# A nanobody against protein-L-isoaspartate O-methyltransferase

A loop histidine, surrounded by nanobody side chains, marks this site on protein-L-isoaspartate O-methyltransferase from Alphaproteobacteria. Every structure and effect on binding here is a computational prediction, not a measurement.

Target: MSTFQKMKENMIQGQFLPGLVKDENLLNIFRKIDRETYLGNNFKHMAYSDIHIRVSNQRYFISPFSLAKILDKSEINSKDVVLLVGSGCGYESAIVSKMASTVMALEENINFFKQAETHLTNNQIDNVMNINGSFLRGCKKYSPYDIIIILGSLEKPSEDLLNQLSDNGKLLVCENYEDNLDESKLFMYTKIKKKILREYVCDLNMPKLTFNIKKQTTFNLES

Starting nanobody: QVQLVESGGGLVQPGGSLRLSCVDSRSSSNIVSKNWYRQAPGKERELVAALTEYGIPYYADSVKGRFTISRDNAKNTVYLQMRDLKPEDTAVYYCNLVTKSGYGGGPWGQGTQVTVSS

Modelled complex:
Amino acid sequence: MSTFQKMKENMIQGQFLPGLVKDENLLNIFRKIDRETYLGNNFKHMAYSDIHIRVSNQRYFISPFSLAKILDKSEINSKDVVLLVGSGCGYESAIVSKMASTVMALEENINFFKQAETHLTNNQIDNVMNINGSFLRGCKKYSPYDIIIILGSLEKPSEDLLNQLSDNGKLLVCENYEDNLDESKLFMYTKIKKKILREYVCDLNMPKLTFNIKKQTTFNLES
Amino acid sequence: QVQLVESGGGLVQPGGSLRLSCVDSRSSSNIVSKNWYRQAPGKERELVAALTEYGIPYYADSVKGRFTISRDNAKNTVYLQMRDLKPEDTAVYYCNLVTKSGYGGGPWGQGTQVTVSS
Repeated sequence: MSTFQKMKENMIQGQFLPGLVKDENLLNIFRKIDRETYLGNNFKHMAYSDIHIRVSNQRYFISPFSLAKILDKSEINSKDVVLLVGSGCGYESAIVSKMASTVMALEENINFFKQAETHLTNNQIDNVMNINGSFLRGCKKYSPYDIIIILGSLEKPSEDLLNQLSDNGKLLVCENYEDNLDESKLFMYTKIKKKILREYVCDLNMPKLTFNIKKQTTFNLES
Repeated sequence: QVQLVESGGGLVQPGGSLRLSCVDSRSSSNIVSKNWYRQAPGKERELVAALTEYGIPYYADSVKGRFTISRDNAKNTVYLQMRDLKPEDTAVYYCNLVTKSGYGGGPWGQGTQVTVSS
């Protein structure tokens, strides 16, 4: 058993099972996907650690347990079209690709977007469409979505994202209203008869998903 | 604040051995990974070895089989045993602790110089 395979089993036994993520189909998907192949060499040793990895100044690779907990609560089925907001370098997309019919993977950062395309191709994942676009705007072109997952915390989901849910669709997001950077709670928004119902799911701490700055009001500078 | 003190560096000939030590001046119960990095002149800092969550060692390919990472929790000390040293191992070696709240950044000690030269 390789070093990474030992770490992966410790993730299951030491993080998922004690945290009440026990669905065998979900656990088997996590066993089959090599999380370390989605990380740079300086991060691979922490691939299976119960930590959010800071991969840039404003971006985190969320912990395996946080992803597993959200997915355990999501009720994704094999016919669903899923939008991932903040899809990063492609790991979460690969996991969800084994649960859903199609994954739309939305990423604002062009470098993470390009990394995700490479990672998913190299790992032979073929039902993910990578989209470089705004987190706030979602992707209306391929809407509606049965499930939307925000891979980070927000104060609240945008109206554009909620409007892109199908009938009976669900949006899962960790919300952080306080200036306590390490505390958030998982909420589920369900569209029923054109109304949005919001319910608390569980405590789950997630780093903030930061947005691109739209523009400077006084400048016309190219970046 | 965590204060990290590296020691054990020096000048050694190719094929030689050194044992580096890293002492954390205070105990912490939320450590996820204990790491050794190195930085050669004009190069970026790179991971060399780690004791990961659950005590599993990890090594960069360039040092696997030659370096061994270990710990003594009673002394709050992490060791890097380096054997069969090569000129390309010449660098300043830093230890670093990752905590559950720290997300993988500093603090860094001053480091300890390892020079492999004939």

That histidine, target His45, meets binder Asn35, Leu47, Ala50 and Tyr58. Numbering is sequential along each chain, not by antibody convention. Residues belong to the binder unless marked as the target's.

## Trial 1

Problem. Glu53 in CDR2 grazes target Ser49 and Asp50. Would p.Glu53Asn be worth keeping?

Solution. No, predicted binding declines. No reliable pose emerges to explain why, though asparagine may lack the necessary reach or charge.

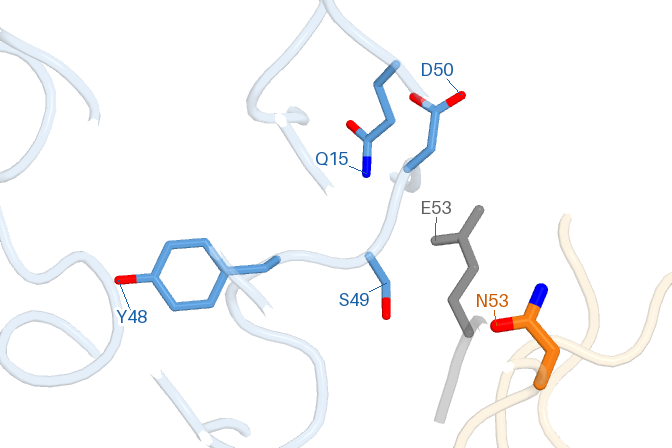
Mutation p.Glu53Asn, old side chain gray and new orange, with target Ser49 and Asp50 in blue. The close-ups each come from a single predicted structure, whose polar contacts are dashed; the text counts only contacts that most of the models share.

## Trial 2

Problem. Ala50 in CDR2 rests against target His45. Is p.Ala50Phe a gain, a loss or neutral?

Solution. A large predicted loss, with no dependable placement of the nanobody. A phenyl ring probably overfills the space beside the histidine.

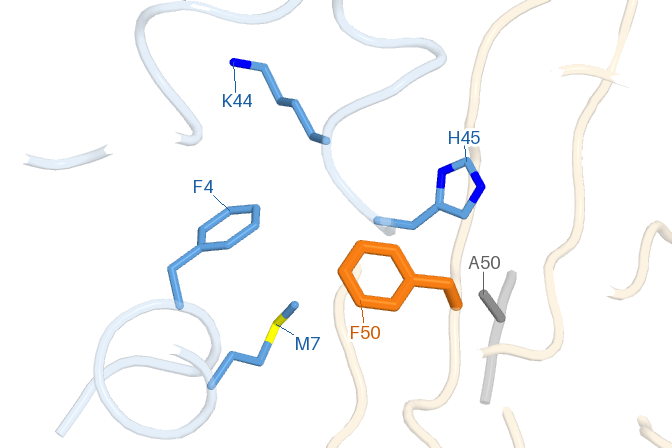
Mutation p.Ala50Phe with target Met7 and His45.

## Trial 3

Problem. Pro57 in CDR2 brushes target Thr3; Lys100 in CDR3 forms a salt bridge with target Asp50. If only improvements count, does p.Pro57Glu + p.Lys100Val qualify?

Solution. It doesn't; predicted binding goes down, and the pose is uncertain. Valine cannot form the salt bridge, a plausible cause, although neither mutation is isolated.

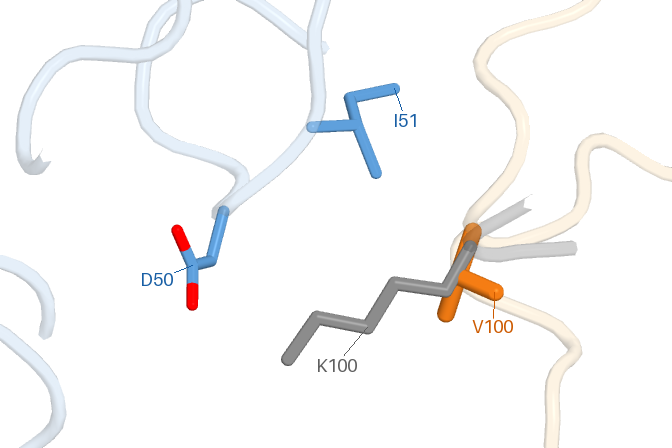
Mutation p.Lys100Val with target Asp50 and Ile51.

## Trial 4

Problem. Tyr54 in CDR2 lies against target Asn10; Tyr103 in CDR3 skims target His52, Ile53 and Arg54. Would p.Tyr54Gln + p.Tyr103Phe be a step backward?

Solution. In the prediction, more like standing still. Gln54 grazes target Asn10 and Phe103 makes no lasting contact, suggesting neither tyrosine contributes much here. The start remains the running best.

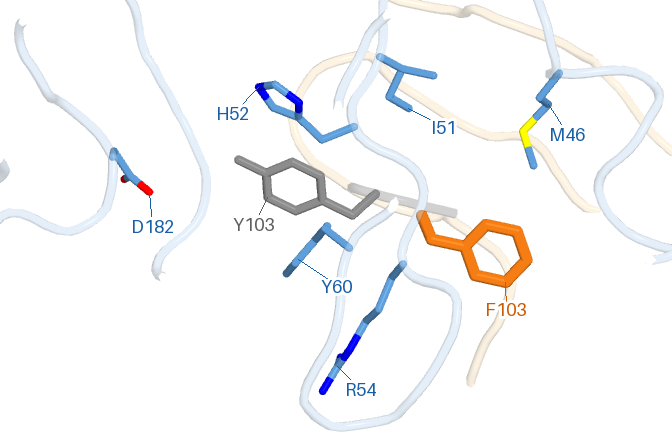
Mutation p.Tyr103Phe with target His52, Arg54 and Tyr60.

## Trial 5

Problem. Gly105 in CDR3 has no stable target contact. With p.Gly105Gln, do we lose affinity?

Solution. No, we are predicted to gain it, and this becomes the running best. Gln105 only brushes target Phe43, which hardly explains the gain.

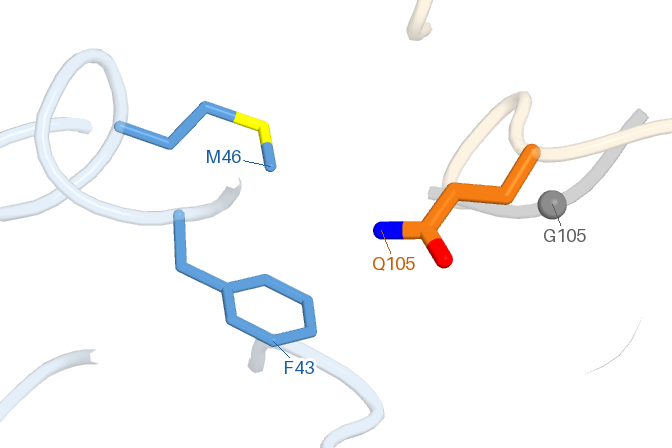
Mutation p.Gly105Gln with target Phe43 and Met46.

## Trial 6

Problem. Lys34 in CDR1 makes no lasting target contact; Thr52 in CDR2 grazes target Met7 and His45. Does p.Lys34Arg + p.Thr52Val weaken binding?

Solution. No, it strengthens modelled binding, and both mutations carry forward. Val52 nestles against both target residues, while Arg34 stays unengaged. Glu53 gains a hydrogen bond to the backbone of target Asp50, and Tyr103 stops leaning on target Arg54. Trading threonine's hydroxyl for a methyl may suit the methionine and histidine ring, though Arg34 could contribute indirectly.

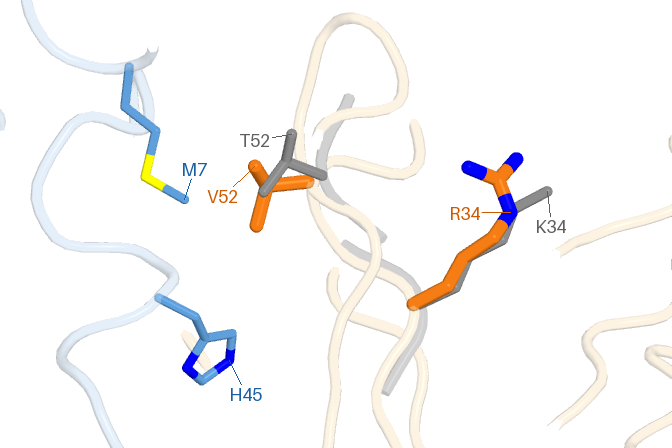
Mutations p.Lys34Arg + p.Thr52Val with target Met7 and His45.

## Trial 7

Problem. Tyr58 in CDR2 sits against target Phe4, Met7 and His45. Tyr103 now contacts target His52 and Tyr60, hydrogen-bonds to target Asp182, and pairs backbones with target Arg54. Is p.Tyr58Asn + p.Tyr103Leu worth adopting?

Solution. No, predicted binding declines sharply. Asn58 retains only target His45, Leu103 disengages, and Glu53 loses target Ser49 and Asp50. Smaller side chains probably cannot cover what the rings did, though their shares are inseparable.

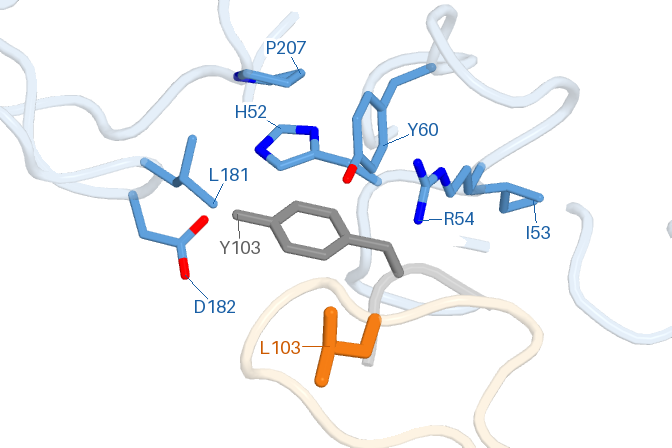
Mutation p.Tyr103Leu with target His52, Arg54, Tyr60 and Asp182.

## Trial 8

Problem. Glu53 hydrogen-bonds to the target's Ser49 and Asp50 backbone; Tyr58 spans target Phe4, Met7 and His45. Label p.Glu53Leu + p.Tyr58His as gain, loss or neutral.

Solution. A large computed loss. Leu53 disengages, His58 keeps only target His45, and Ile56 leaves target Lys6. Both mutations may hurt: leucine's side chain cannot hydrogen-bond, and histidine offers less hydrophobic surface than tyrosine.

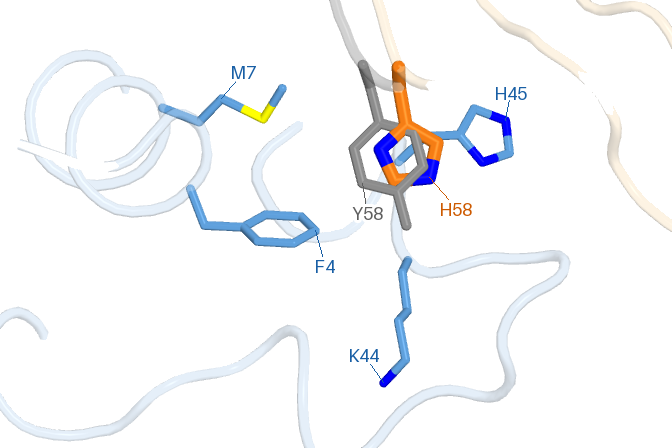
Mutation p.Tyr58His with target Phe4, Met7 and His45.

## Trial 9

Problem. Val52 touches target Met7 and His45; Tyr103 engages target His52, Arg54, Tyr60 and Asp182. Does p.Val52Ser + p.Tyr103Thr qualify as an improvement?

Solution. It doesn't; expected binding drops steeply. Neither new residue holds a target contact, and Glu53 again loses its partners. Small polar side chains probably leave these surfaces poorly filled.

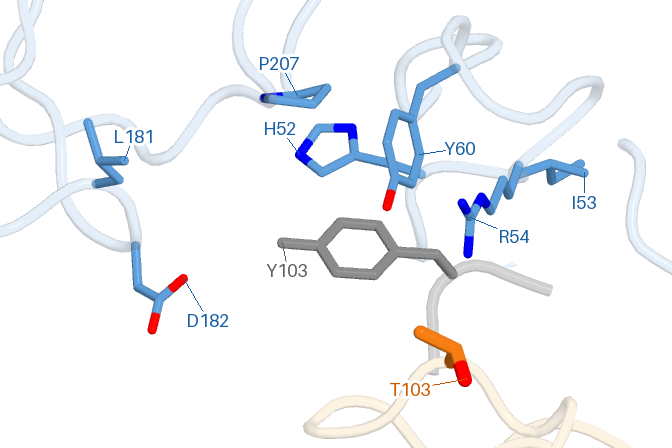
Mutation p.Tyr103Thr with target His52, Arg54, Tyr60 and Asp182.

## Trial 10

Problem. Pro57 brushes target Thr3; Gly102 in CDR3 has no stable target contact. Would p.Pro57Glu + p.Gly102Ser be a step backward?

Solution. No, a predicted step forward, and the new running best. Glu57 still only brushes target Thr3 and Ser102 stays unengaged, while Val52 loses target Met7 and Tyr103 loses target Asp182. These contacts leave the gain unexplained. Tolerance of Glu57 here does suggest that losing Lys100 hurt trial 3.

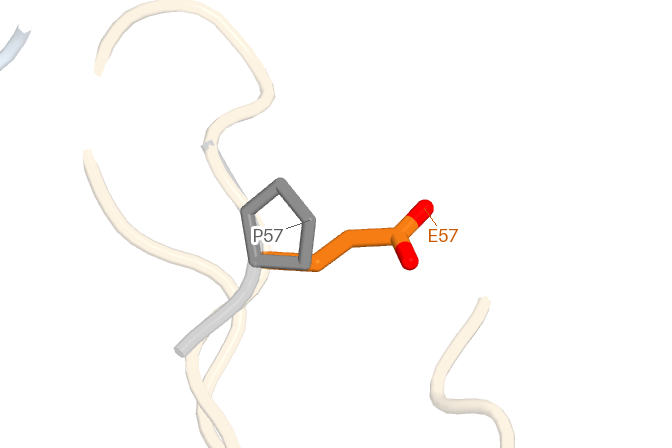
Mutation p.Pro57Glu, with no target residue near enough to draw.

## Trial 11

Problem. Tyr54 lies against target Asn10. If we make p.Tyr54Gly, do we lose affinity?

Solution. No, predicted affinity is about the same, and the running best stands. Gly54 grazes target Asn10 and Val52 regains target Met7, so this ring appears dispensable.

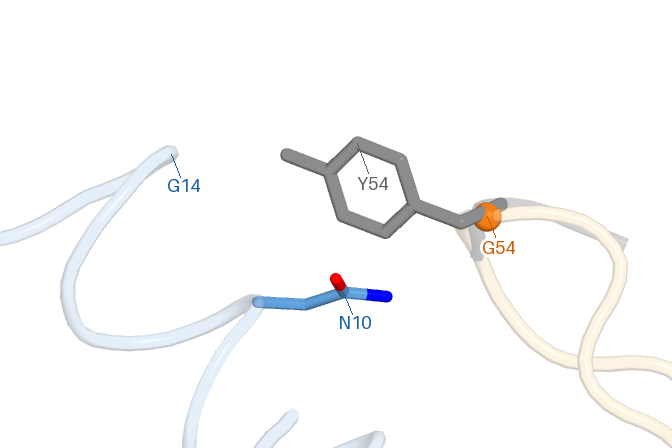
Mutation p.Tyr54Gly with target Asn10 and Gly14.

## Trial 12

Problem. Asn30 and Ile31 in CDR1 make no lasting target contact. Does p.Asn30Gly + p.Ile31Val weaken binding?

Solution. No, modelled binding looks unaffected, and neither is kept. The replacements also stay off the target, probably explaining the indifference.

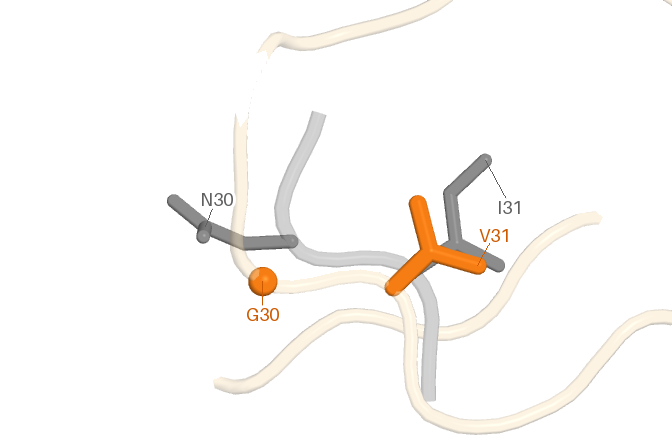
Mutations p.Asn30Gly + p.Ile31Val, with no target residue near enough to draw.

## Trial 13

Problem. Ala50 meets target His45; Tyr103 lies along target His52, Arg54 and Tyr60. Would p.Ala50Asn + p.Tyr103Trp be worth keeping?

Solution. No, predicted binding falls greatly, and no trustworthy pose emerges. Crowding at position 50 would fit trial 2, but the bulkier Trp103 may also interfere.

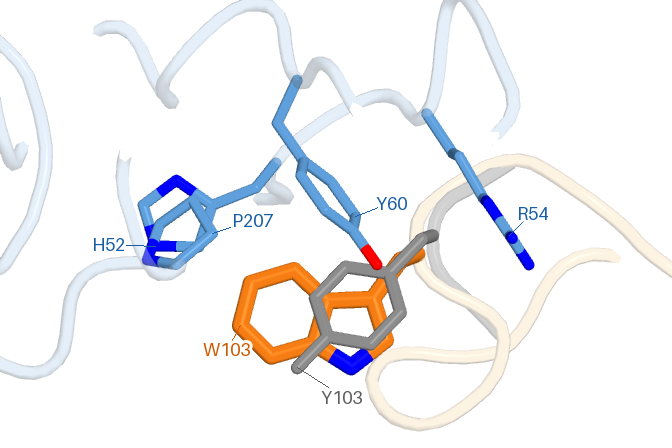
Mutation p.Tyr103Trp with target His52, Arg54 and Tyr60.

## Trial 14

Problem. Ala50 meets target His45; Thr99 in CDR3 skims target Ile51. Is p.Ala50Ile + p.Thr99Met a gain, a loss or neutral?

Solution. A large predicted loss. Ile50 reaches target Met7 and His45, Met99 disengages, and the nanobody shifts. Framework Tyr37 gains target His45 and Tyr58 gains target Thr3, but Val32, Ser33 and Asn35 lose target Ile51, Met46 and His45, respectively. Bulk at position 50 plausibly levers CDR1 away, although Met99 may contribute.

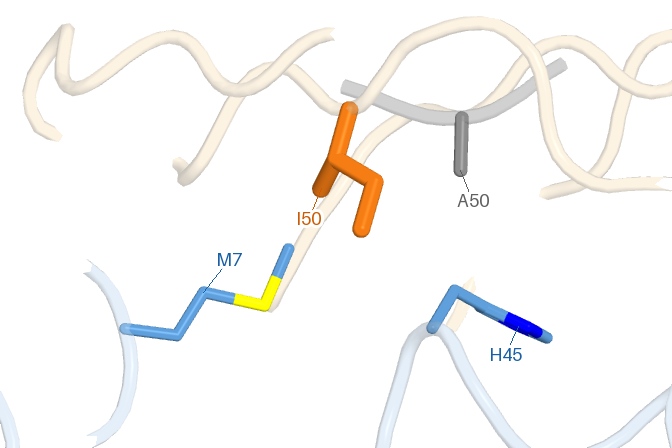
Mutation p.Ala50Ile with target Met7 and His45.

## Trial 15

Problem. Glu57 brushes target Thr3; Gln105 now rests on target Arg54 and hydrogen-bonds to its backbone. With room only for improvements, does p.Glu57Pro + p.Gln105Pro qualify?

Solution. It doesn't; computed binding goes down. Pro57 brushes target Thr3, and Pro105 merely grazes target Phe43 and Met46. Losing glutamine's hydrogen bond is a likely cost, though reverting position 57 may matter too.

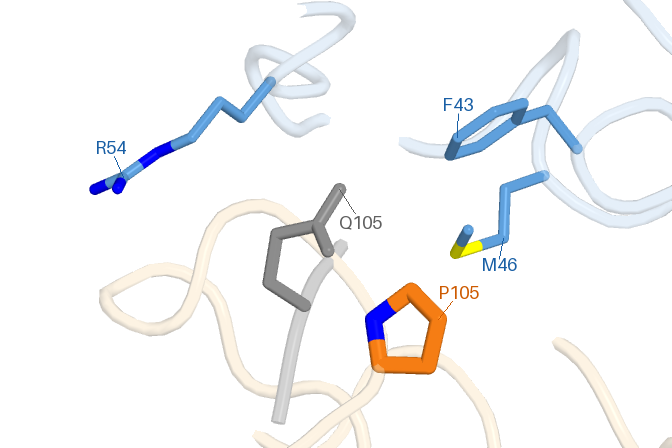
Mutation p.Gln105Pro with target Phe43, Met46 and Arg54.

## Trial 16

Problem. Ile31 has no stable target contact. Would p.Ile31Val alone be a step backward?

Solution. No, predicted binding stands about still, and the running best is unchanged. Val31 also stays off the target, consistent with trial 12.

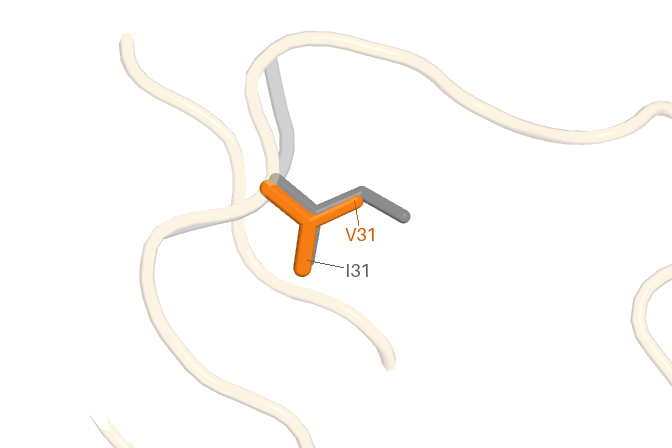
Mutation p.Ile31Val, with no target residue near enough to draw.

## What the target wants

The overall best, from trial 10, carries p.Lys34Arg + p.Thr52Val + p.Pro57Glu + p.Gly102Ser + p.Gly105Gln. It is predicted to bind far better than the start, with a confidently modelled interface.

Final nanobody: QVQLVESGGGLVQPGGSLRLSCVDSRSSSNIVSRNWYRQAPGKERELVAALVEYGIEYYADSVKGRFTISRDNAKNTVYLQMRDLKPEDTAVYYCNLVTKSSYGQGPWGQGTQVTVSS

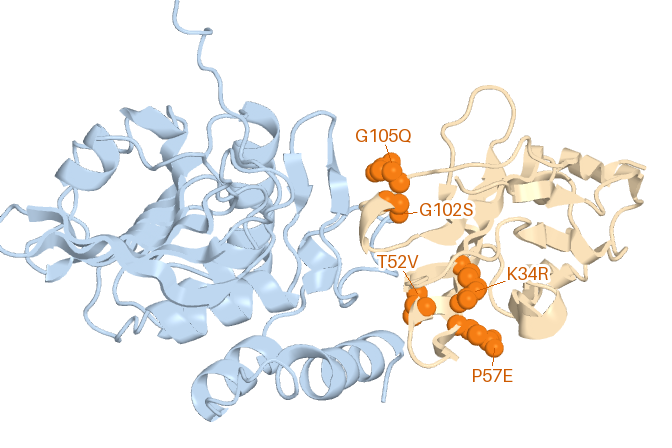
The final complex, target pale blue and binder pale orange, with side chains that differ from the start as orange spheres.

Around target His45, the predictions favor small Ala50, nonpolar Val52 and aromatic Tyr58, which also covers target Phe4 and Met7 on a helix. Asn35 hydrogen-bonds to the histidine and framework residues hold target Asn42, though these binder positions go untested.

Farther along, they favor acidic Glu53 bonding to target Ser49, positive Lys100 opposite target Asp50, Tyr103's ring against target His52 and Tyr60, and polar Gln105 beside target Arg54. Much of this evidence comes from paired mutations, so individual credit is tentative.

The predictions disfavor enlarging position 50, replacing Glu53 or Lys100 with the neutral residues tried, and shrinking Val52, Tyr58 or an engaged Tyr103. Positions 30, 31 and 54 appear forgiving.